# Mutating an antibody against a flavohemoprotein globin domain

Our target is the globin domain of flavohemoprotein A from Dictyostelium discoideum.

Target sequence: SLSQQSISIIKATVPVLQVHGVNITTTFYRNMFKANPQLLNIFNHSNQREGKQQNALANTVLQAAIHIDKLNELNLAPIVHKHVALGVLPEHYPIVGTNLLGAIKEVLQDAATDEILGAWGEAYGVIAQAFIDAEA

Starting antibody Fv, with heavy (HC) and light (LC) chains each numbered sequentially: VH: QVQLVQSGAEVKKPGASVKVSCKASGYTFTNHYINWMRQAPGQGLEWMGWIDPEDGETTYADKFQGRVTFTLDTSISTAYMELSRLRSDDTAVYYCARSLAAIPLAFAYWGQGTLVTVSS VL: DVVMTQSPLSLPVTLGQPASISCRSSQSLLHSEKATYLHWYLQKPGQSPQLLIYLVPIRFSGVPDRFSGSGSGTDFTLKISRVEAEDVGVYYCMQANQEPLTFGQGTKLEIK

Predicted starting complex, target first:
Amino acid sequence: SLSQQSISIIKATVPVLQVHGVNITTTFYRNMFKANPQLLNIFNHSNQREGKQQNALANTVLQAAIHIDKLNELNLAPIVHKHVALGVLPEHYPIVGTNLLGAIKEVLQDAATDEILGAWGEAYGVIAQAFIDAEA
Amino acid sequence: QVQLVQSGAEVKKPGASVKVSCKASGYTFTNHYINWMRQAPGQGLEWMGWIDPEDGETTYADKFQGRVTFTLDTSISTAYMELSRLRSDDTAVYYCARSLAAIPLAFAYWGQGTLVTVSS
Amino acid sequence: DVVMTQSPLSLPVTLGQPASISCRSSQSLLHSEKATYLHWYLQKPGQSPQLLIYLVPIRFSGVPDRFSGSGSGTDFTLKISRVEAEDVGVYYCMQANQEPLTFGQGTKLEIK
Repeated sequence: SLSQQSISIIKATVPVLQVHGVNITTTFYRNMFKANPQLLNIFNHSNQREGKQQNALANTVLQAAIHIDKLNELNLAPIVHKHVALGVLPEHYPIVGTNLLGAIKEVLQDAATDEILGAWGEAYGVIAQAFIDAEA
Repeated sequence: QVQLVQSGAEVKKPGASVKVSCKASGYTFTNHYINWMRQAPGQGLEWMGWIDPEDGETTYADKFQGRVTFTLDTSISTAYMELSRLRSDDTAVYYCARSLAAIPLAFAYWGQGTLVTVSS
Repeated sequence: DVVMTQSPLSLPVTLGQPASISCRSSQSLLHSEKATYLHWYLQKPGQSPQLLIYLVPIRFSGVPDRFSGSGSGTDFTLKISRVEAEDVGVYYCMQANQEPLTFGQGTKLEIK
């Protein structure tokens, strides 16, 4: 569970990250594939060229973060099914998390304080665990 | 490190104009707006407007519209604020400032200020 | 224009004691599609303003954790849990939700 301070920080920053969403997801994929080229086969499958995967990831994280205190009310089944069909494994979620936080830091630059990155790291961990649990 | 260095103090008579410079360093000049504020002696801060160094687009607060002009020299990473038809109540310290990246108008970086004194 | 009203305007505080500064906007800063751009600055004697807190609760880099911001809508508060000598100066809130950007009148914090 998240502290009230982390929830406050997430809610304060969600609108800013929404404005930069395409830049964040573009930076995320570029950096992740540079560091982990083996993931290209999983995440660059047939729909990557159209940008659909980038939009879905950004949208899912933002929606989950907006409602972080009510994750049990979100319908994760379609997204979990797609991840399983693409071969996304529980071990991939930490790699995704590391690169997502790195992209946030890169895009926000001097606005990306340790408190912001810590709050979003905690939120991602909760979201990722919910996905992992739903896949079991 | 981001740094904004302004020109020195000026003394002007009513009716004259003043041009204050703000030289930026430590970042890509064209990526961030330059905002201008002023502060009359013993008083609070007042926003005057901004200029986008990428394309020169400006916004001026209504109070200054028609008297203030923001300009640039991108070859030396410098922004300018010119205020015309000066009055005694234009006596103030004038500041340039740049916001945080990605957080519009959260002014993290300020010049040292330029005192403009308008007296007859 | 959005008028920002600070209270108190003068705040004498004993070293080590807490301090609280109120900032109220004439219009709500809540918006369904954009952040609450409510920021706090400290201007120490003889210096340019420095950013303390942005987007209501977020401390800028290097700002001690004894500073905290809170509030929503029209009512915002800056708290200092234990005032130190280096905290002396004038505190300003500012809204950047709509132009013109407007500052509060300032709160002068002094050690008594």

Every structure and every change in binding we discuss comes from computation, not measurement.

## 1. HC A101→S

We begin with HC A101→S, in CDR-H3. The alanine rests against target Q109, and its backbone hydrogen-bonds to target D110.

The mutation is predicted to be harmless but no gain, so the starting design remains the running best. Serine adds hydrogen bonds to both target residues, while packing elsewhere on target H20 and D110 is lost. Perhaps these changes cancel.

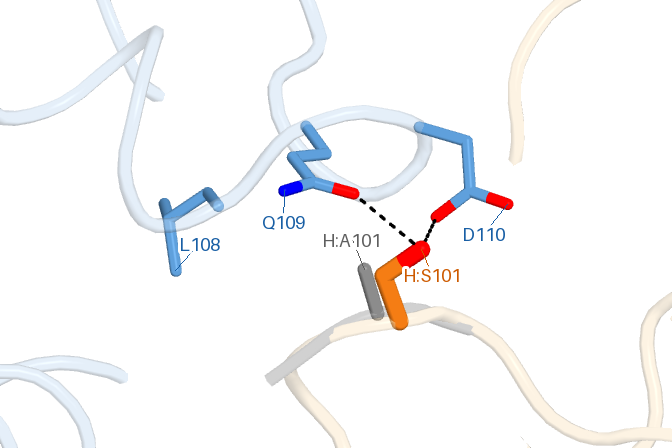
HC A101→S beside target L108, Q109 and D110, with the old side chain gray, the new one orange and the target blue. The close-ups each come from a single predicted structure, whose polar contacts are dashed; a bond that most other predictions lack is treated as absent in the text.

## 2. HC A102→I

Next door, HC A102→I enlarges an alanine that touches target H20 and L108.

Predicted binding hardly moves, and we keep alanine. Isoleucine reaches the same two residues, so its extra bulk seems to find nothing new to hold.

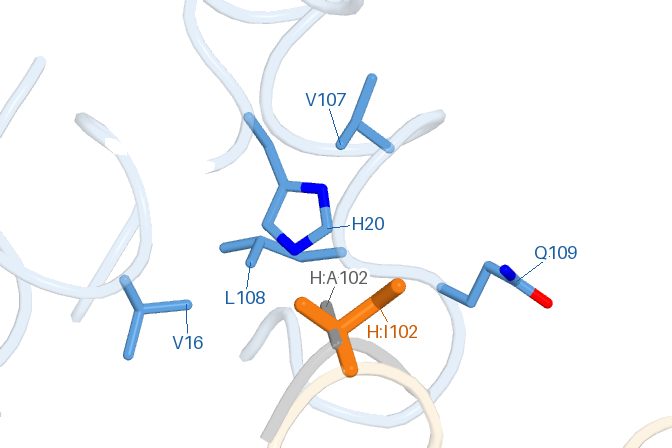
HC A102→I among target V16, H20, V107, L108 and Q109.

## 3. HC P104→K + LC H31→D

This candidate combines HC P104→K in CDR-H3 with LC H31→D in CDR-L1. Neither original residue has a lasting contact with the target.

The pair is predicted to be helpful and becomes the running best. The new side chains make no stable contact either, but LC L55 now meets target V16, and LC I58 meets target I9. Replacing a rigid proline may let the loops settle against this hydrophobic surface, though we cannot credit either mutation alone.

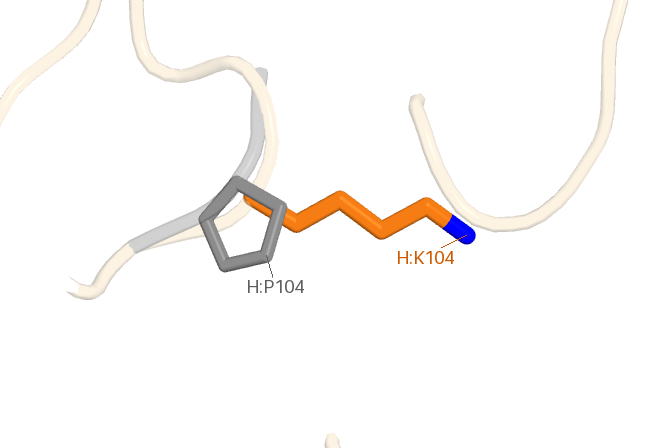
HC P104→K, with no target residue near enough to draw.

## 4. HC I103→V + HC K104→M

Now consider HC I103→V + HC K104→M. The isoleucine lies against target V16 and A111, while the lysine has no regular partner on the target.

Together they are predicted to be harmful, and we keep neither. Methionine takes over target V16 and A111, and valine shifts to target H20. HC A102, HC Y109 and LC A35 all lose packing, which suggests that drawing methionine into the interface displaces its surroundings.

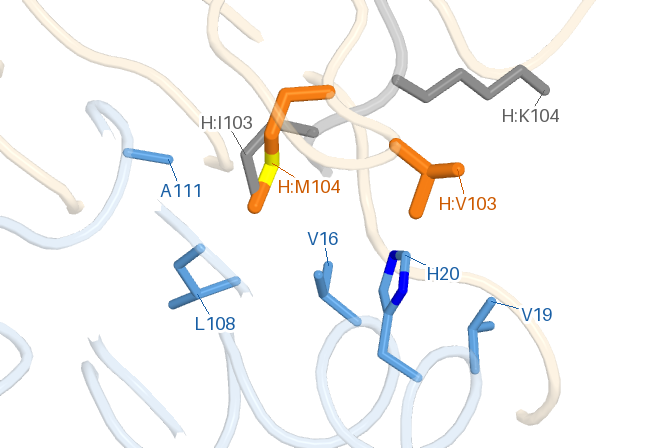
HC I103→V + HC K104→M near target V16, H20, L108 and A111.

## 5. HC K104→N + LC T36→G

With HC K104→N + LC T36→G, we change residues in CDR-H3 and CDR-L1 that have no consistent hold on the target.

This is predicted to be very harmful, so the running best stands. The antibody can no longer be placed reliably, leaving no contacts to explain the loss. Glycine might loosen CDR-L1, but the asparagine could equally be responsible.

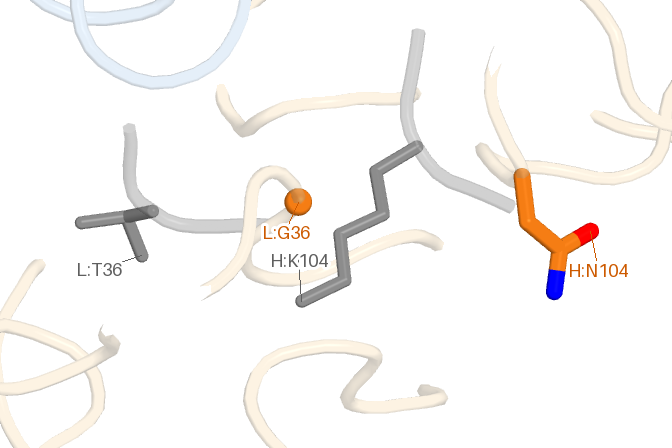
HC K104→N + LC T36→G, with the old binder overlaid on the new pose and no target residue close enough to show.

## 6. HC A101→H + LC R59→Y

Two rings arrive with HC A101→H + LC R59→Y. The alanine contacts target Q109 and D110, and the arginine, in CDR-L2, forms a salt bridge with target E115.

The prediction is neutral, and the pair is not carried forward. Histidine packs against target L108 and Q109 and hydrogen-bonds to Q109 and the V107 backbone. Tyrosine keeps hold of target E115 through packing and a backbone hydrogen bond. The added contacts may simply offset the lost charge pair.

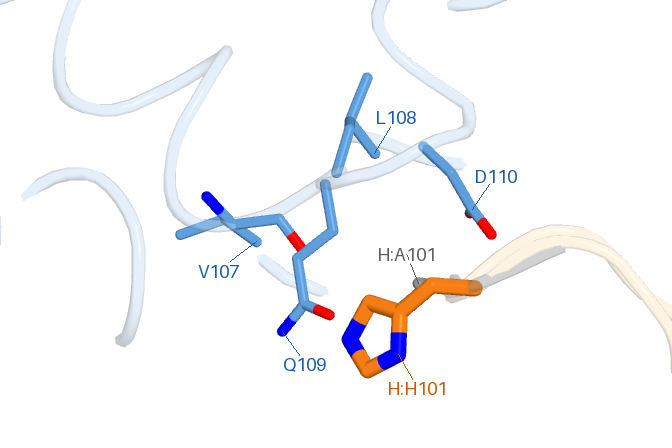
HC A101→H alongside target V107, L108, Q109 and D110.

## 7. HC A101→S + LC A35→P

Our next candidate is HC A101→S + LC A35→P. The first alanine sits at target Q109 and D110, and the second, in CDR-L1, leans on target P15.

The predicted effect is severely harmful, and we set both aside. No trustworthy arrangement of the complex emerges, so contacts cannot tell us which mutation matters.

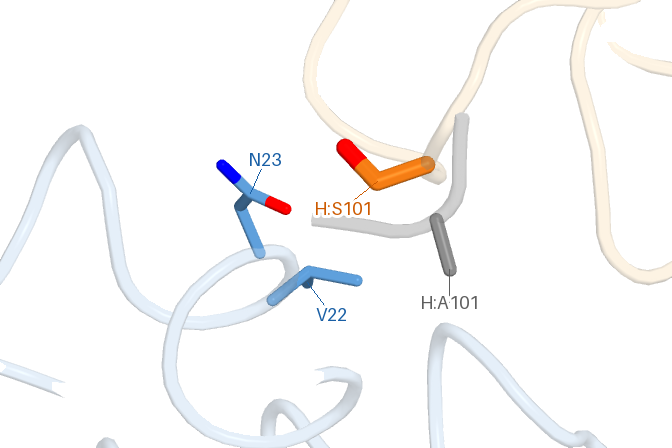
HC A101→S near target V22 and N23, with the old binder superimposed on the new pose.

## 8. HC A101→S

Here is HC A101→S alone, now on a running best that carries HC K104 and LC D31. The alanine still touches target Q109 and bonds through its backbone to D110.

This time the mutation is predicted to be very harmful, and alanine stays. Serine moves against target L108. New hydrogen bonds form elsewhere to target Q109 and D110, but HC A102 leaves target H20 and L108, and HC I103 leaves target V16. The loop appears to trade packing for polar bonds. Since the same mutation is harmless in candidate 1, its effect seems to depend on the surrounding sequence, and it could account for candidate 7.

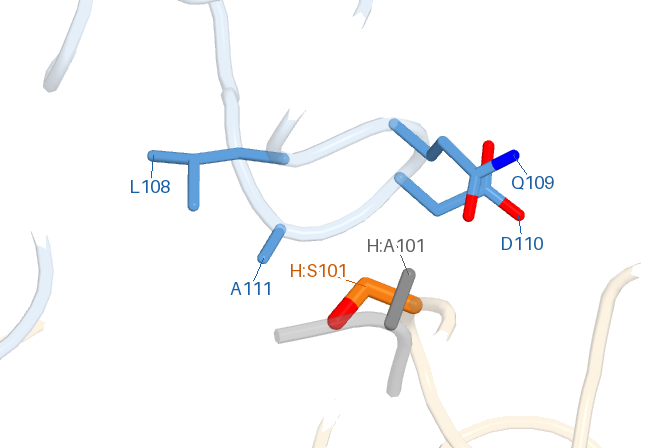
HC A101→S with target L108, Q109, D110 and A111.

## 9. HC I103→V + HC L105→A

HC I103→V + HC L105→A trims two CDR-H3 side chains. The isoleucine touches target V16 and A111, and the leucine makes no persistent target contact.

The pair is predicted to be slightly helpful, giving us a new running best. Valine only grazes target A111 and alanine has no firm contact, so the contacts do not explain the gain. Smaller side chains may ease the loop's fit. Valine's acceptance here also hints that the harm in candidate 4 involves HC K104→M.

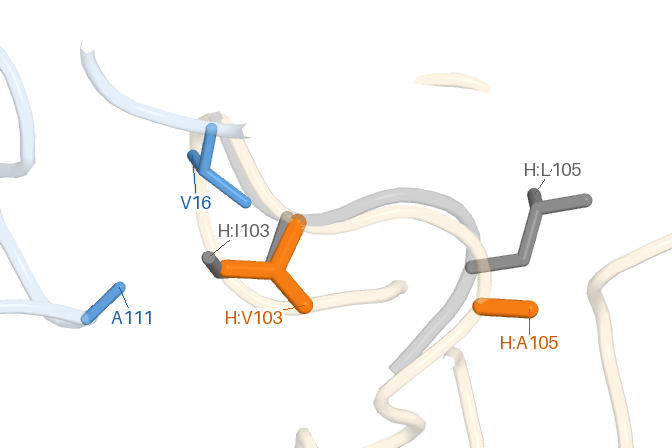
HC I103→V + HC L105→A beside target V16 and A111.

## 10. LC P57→V

We turn to CDR-L2 for LC P57→V. In the running best, this proline rests on target S8.

Valine is predicted to help a little, and we carry it forward. It brushes target S8, I9 and A12. A small branched side chain may follow this helix face better, or the loop may benefit from a freer backbone.

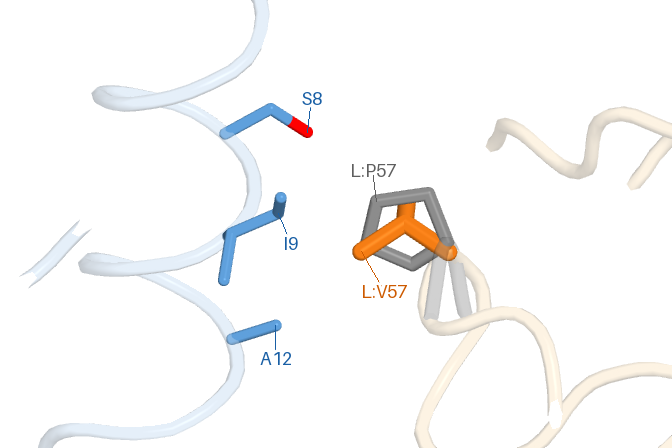
LC P57→V facing target S8, I9 and A12.

## 11. LC E33→N + LC A35→P

In CDR-L1 we have LC E33→N + LC A35→P. The glutamate just reaches target P15, and the alanine sits against it.

The combination is predicted to be harmless, without displacing the running best. Asparagine has no stable contact, proline covers target P15 and V16, and LC Y54 loses its packing on target I116. Proline thus seems tolerable here, which again points toward serine in candidate 7.

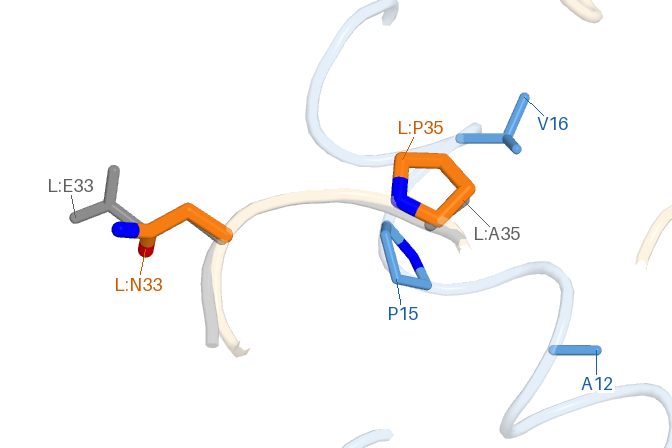
LC E33→N + LC A35→P near target A12, P15 and V16.

## 12. HC L100→H + HC A101→F

Back in CDR-H3 comes HC L100→H + HC A101→F. The leucine lies across target D110 and A111, and the alanine holds target Q109 and D110.

The prediction is strongly harmful, and both are dropped. Histidine hydrogen-bonds to target D110 and the A111 backbone, but phenylalanine turns to target H20, giving up alanine's contacts. The salt bridge from HC R98 to target D110 also disappears. The two rings probably disturb the grip on this loop more than new bonds can repay.

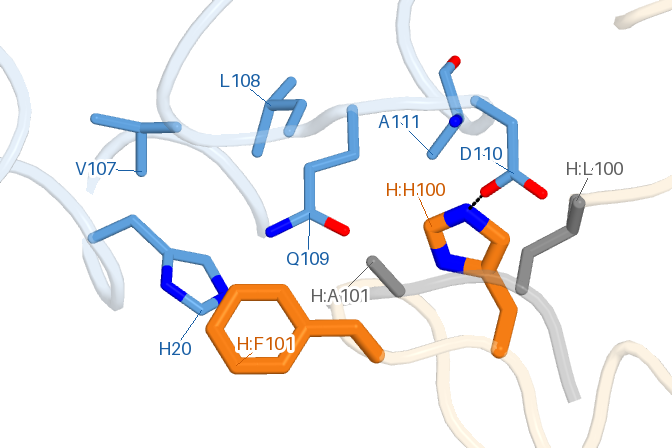
HC L100→H + HC A101→F with target H20 and the stretch from V107 to A111.

## 13. HC A101→R + LC A35→V

HC A101→R + LC A35→V enlarges two alanines, the first at target Q109 and D110, the second at target P15.

This candidate is predicted to be harmful, so we retain the alanines. Their contacts survive, and arginine adds target L108 while valine adds target V16, so the loss has no obvious source in the contacts. Confining a long, charged side chain may be costly, but neither mutation is tested alone.

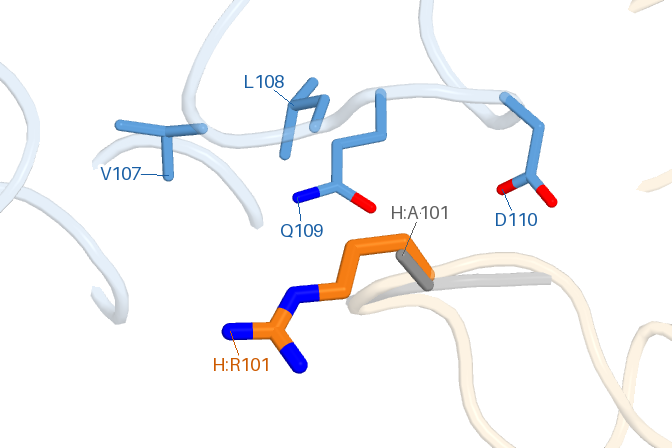
HC A101→R next to target V107, L108, Q109 and D110.

## 14. HC Y109→K

HC Y109→K replaces a CDR-H3 tyrosine that both hydrogen-bonds to target D110 and packs against it.

Lysine is predicted to harm binding, and tyrosine stays. Despite its complementary charge, lysine finds no lasting contact, and LC packing on target P15 and I116 is lost too. The rigid ring likely positions its hydroxyl in a way a flexible chain cannot copy.

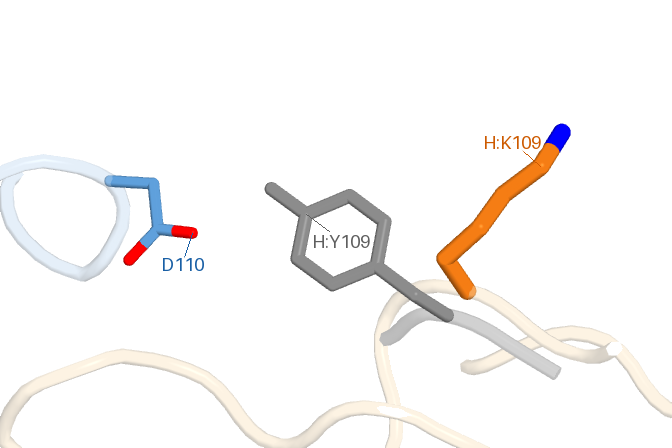
HC Y109→K and target D110.

## 15. LC E33→D + LC K34→E

LC E33→D + LC K34→E makes CDR-L1 more negative. Both original residues only skim target P15.

The change is predicted to be harmless but no better, leaving the running best in place. Aspartate has no regular contact, and the new glutamate still skims target P15. Charge seems to matter little at this edge.

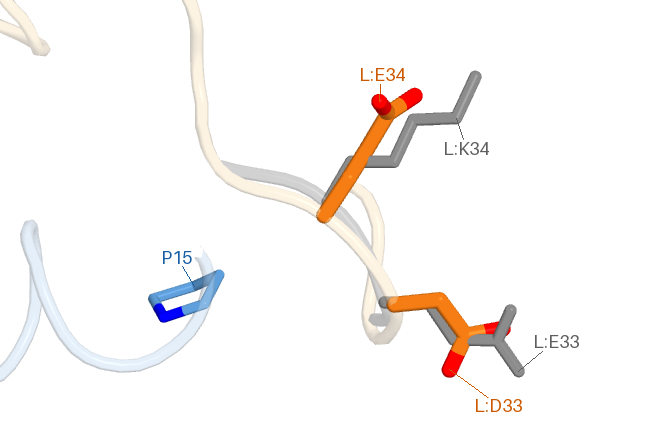
LC E33→D + LC K34→E beside target P15.

## The resulting design and its lessons

The overall best is candidate 10, carrying HC I103→V + HC P104→K + HC L105→A + LC H31→D + LC P57→V. It is predicted to bind far better than the start, with moderate confidence in the modelled interface.

Final sequence: VH: QVQLVQSGAEVKKPGASVKVSCKASGYTFTNHYINWMRQAPGQGLEWMGWIDPEDGETTYADKFQGRVTFTLDTSISTAYMELSRLRSDDTAVYYCARSLAAVKAAFAYWGQGTLVTVSS VL: DVVMTQSPLSLPVTLGQPASISCRSSQSLLDSEKATYLHWYLQKPGQSPQLLIYLVVIRFSGVPDRFSGSGSGTDFTLKISRVEAEDVGVYYCMQANQEPLTFGQGTKLEIK

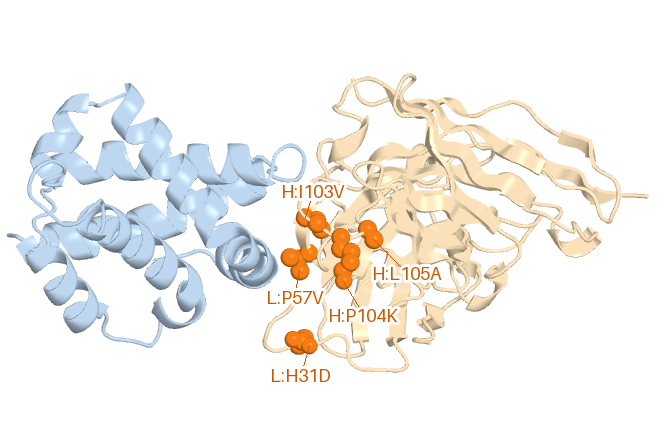
The whole final complex, with the target pale blue, the binder pale orange and side chains that differ from the start as orange spheres.

So what does this target want? The predictions favor a close grip on its loop from Q109 to A111. Target D110 takes a salt bridge from HC R98, a hydrogen bond from the aromatic HC Y109, a backbone hydrogen bond from HC A101 and packing from HC L100. Alanine is enough at HC 101, and also at HC 102 against target H20.

On the neighbouring helices, they favor nonpolar side chains: LC A35 on target P15, LC L55 on target V16, and LC Y54 and LC I58 across target I9, T13 and I116. LC Y54 also hydrogen-bonds to the backbone of target A111, and LC R59 supplies a positive partner for target E115.

The predicted gains come from residues that end up touching the target lightly or not at all: smaller side chains at HC 103 and 105 together, HC K104 paired with LC D31, and valine at LC 57. In this setting, the predictions argue against serine at HC 101, bulky rings at both HC 100 and 101, lysine at HC 109, and the tested pairs that replace HC K104. They favor preserving the existing fit over adding contacts for their own sake.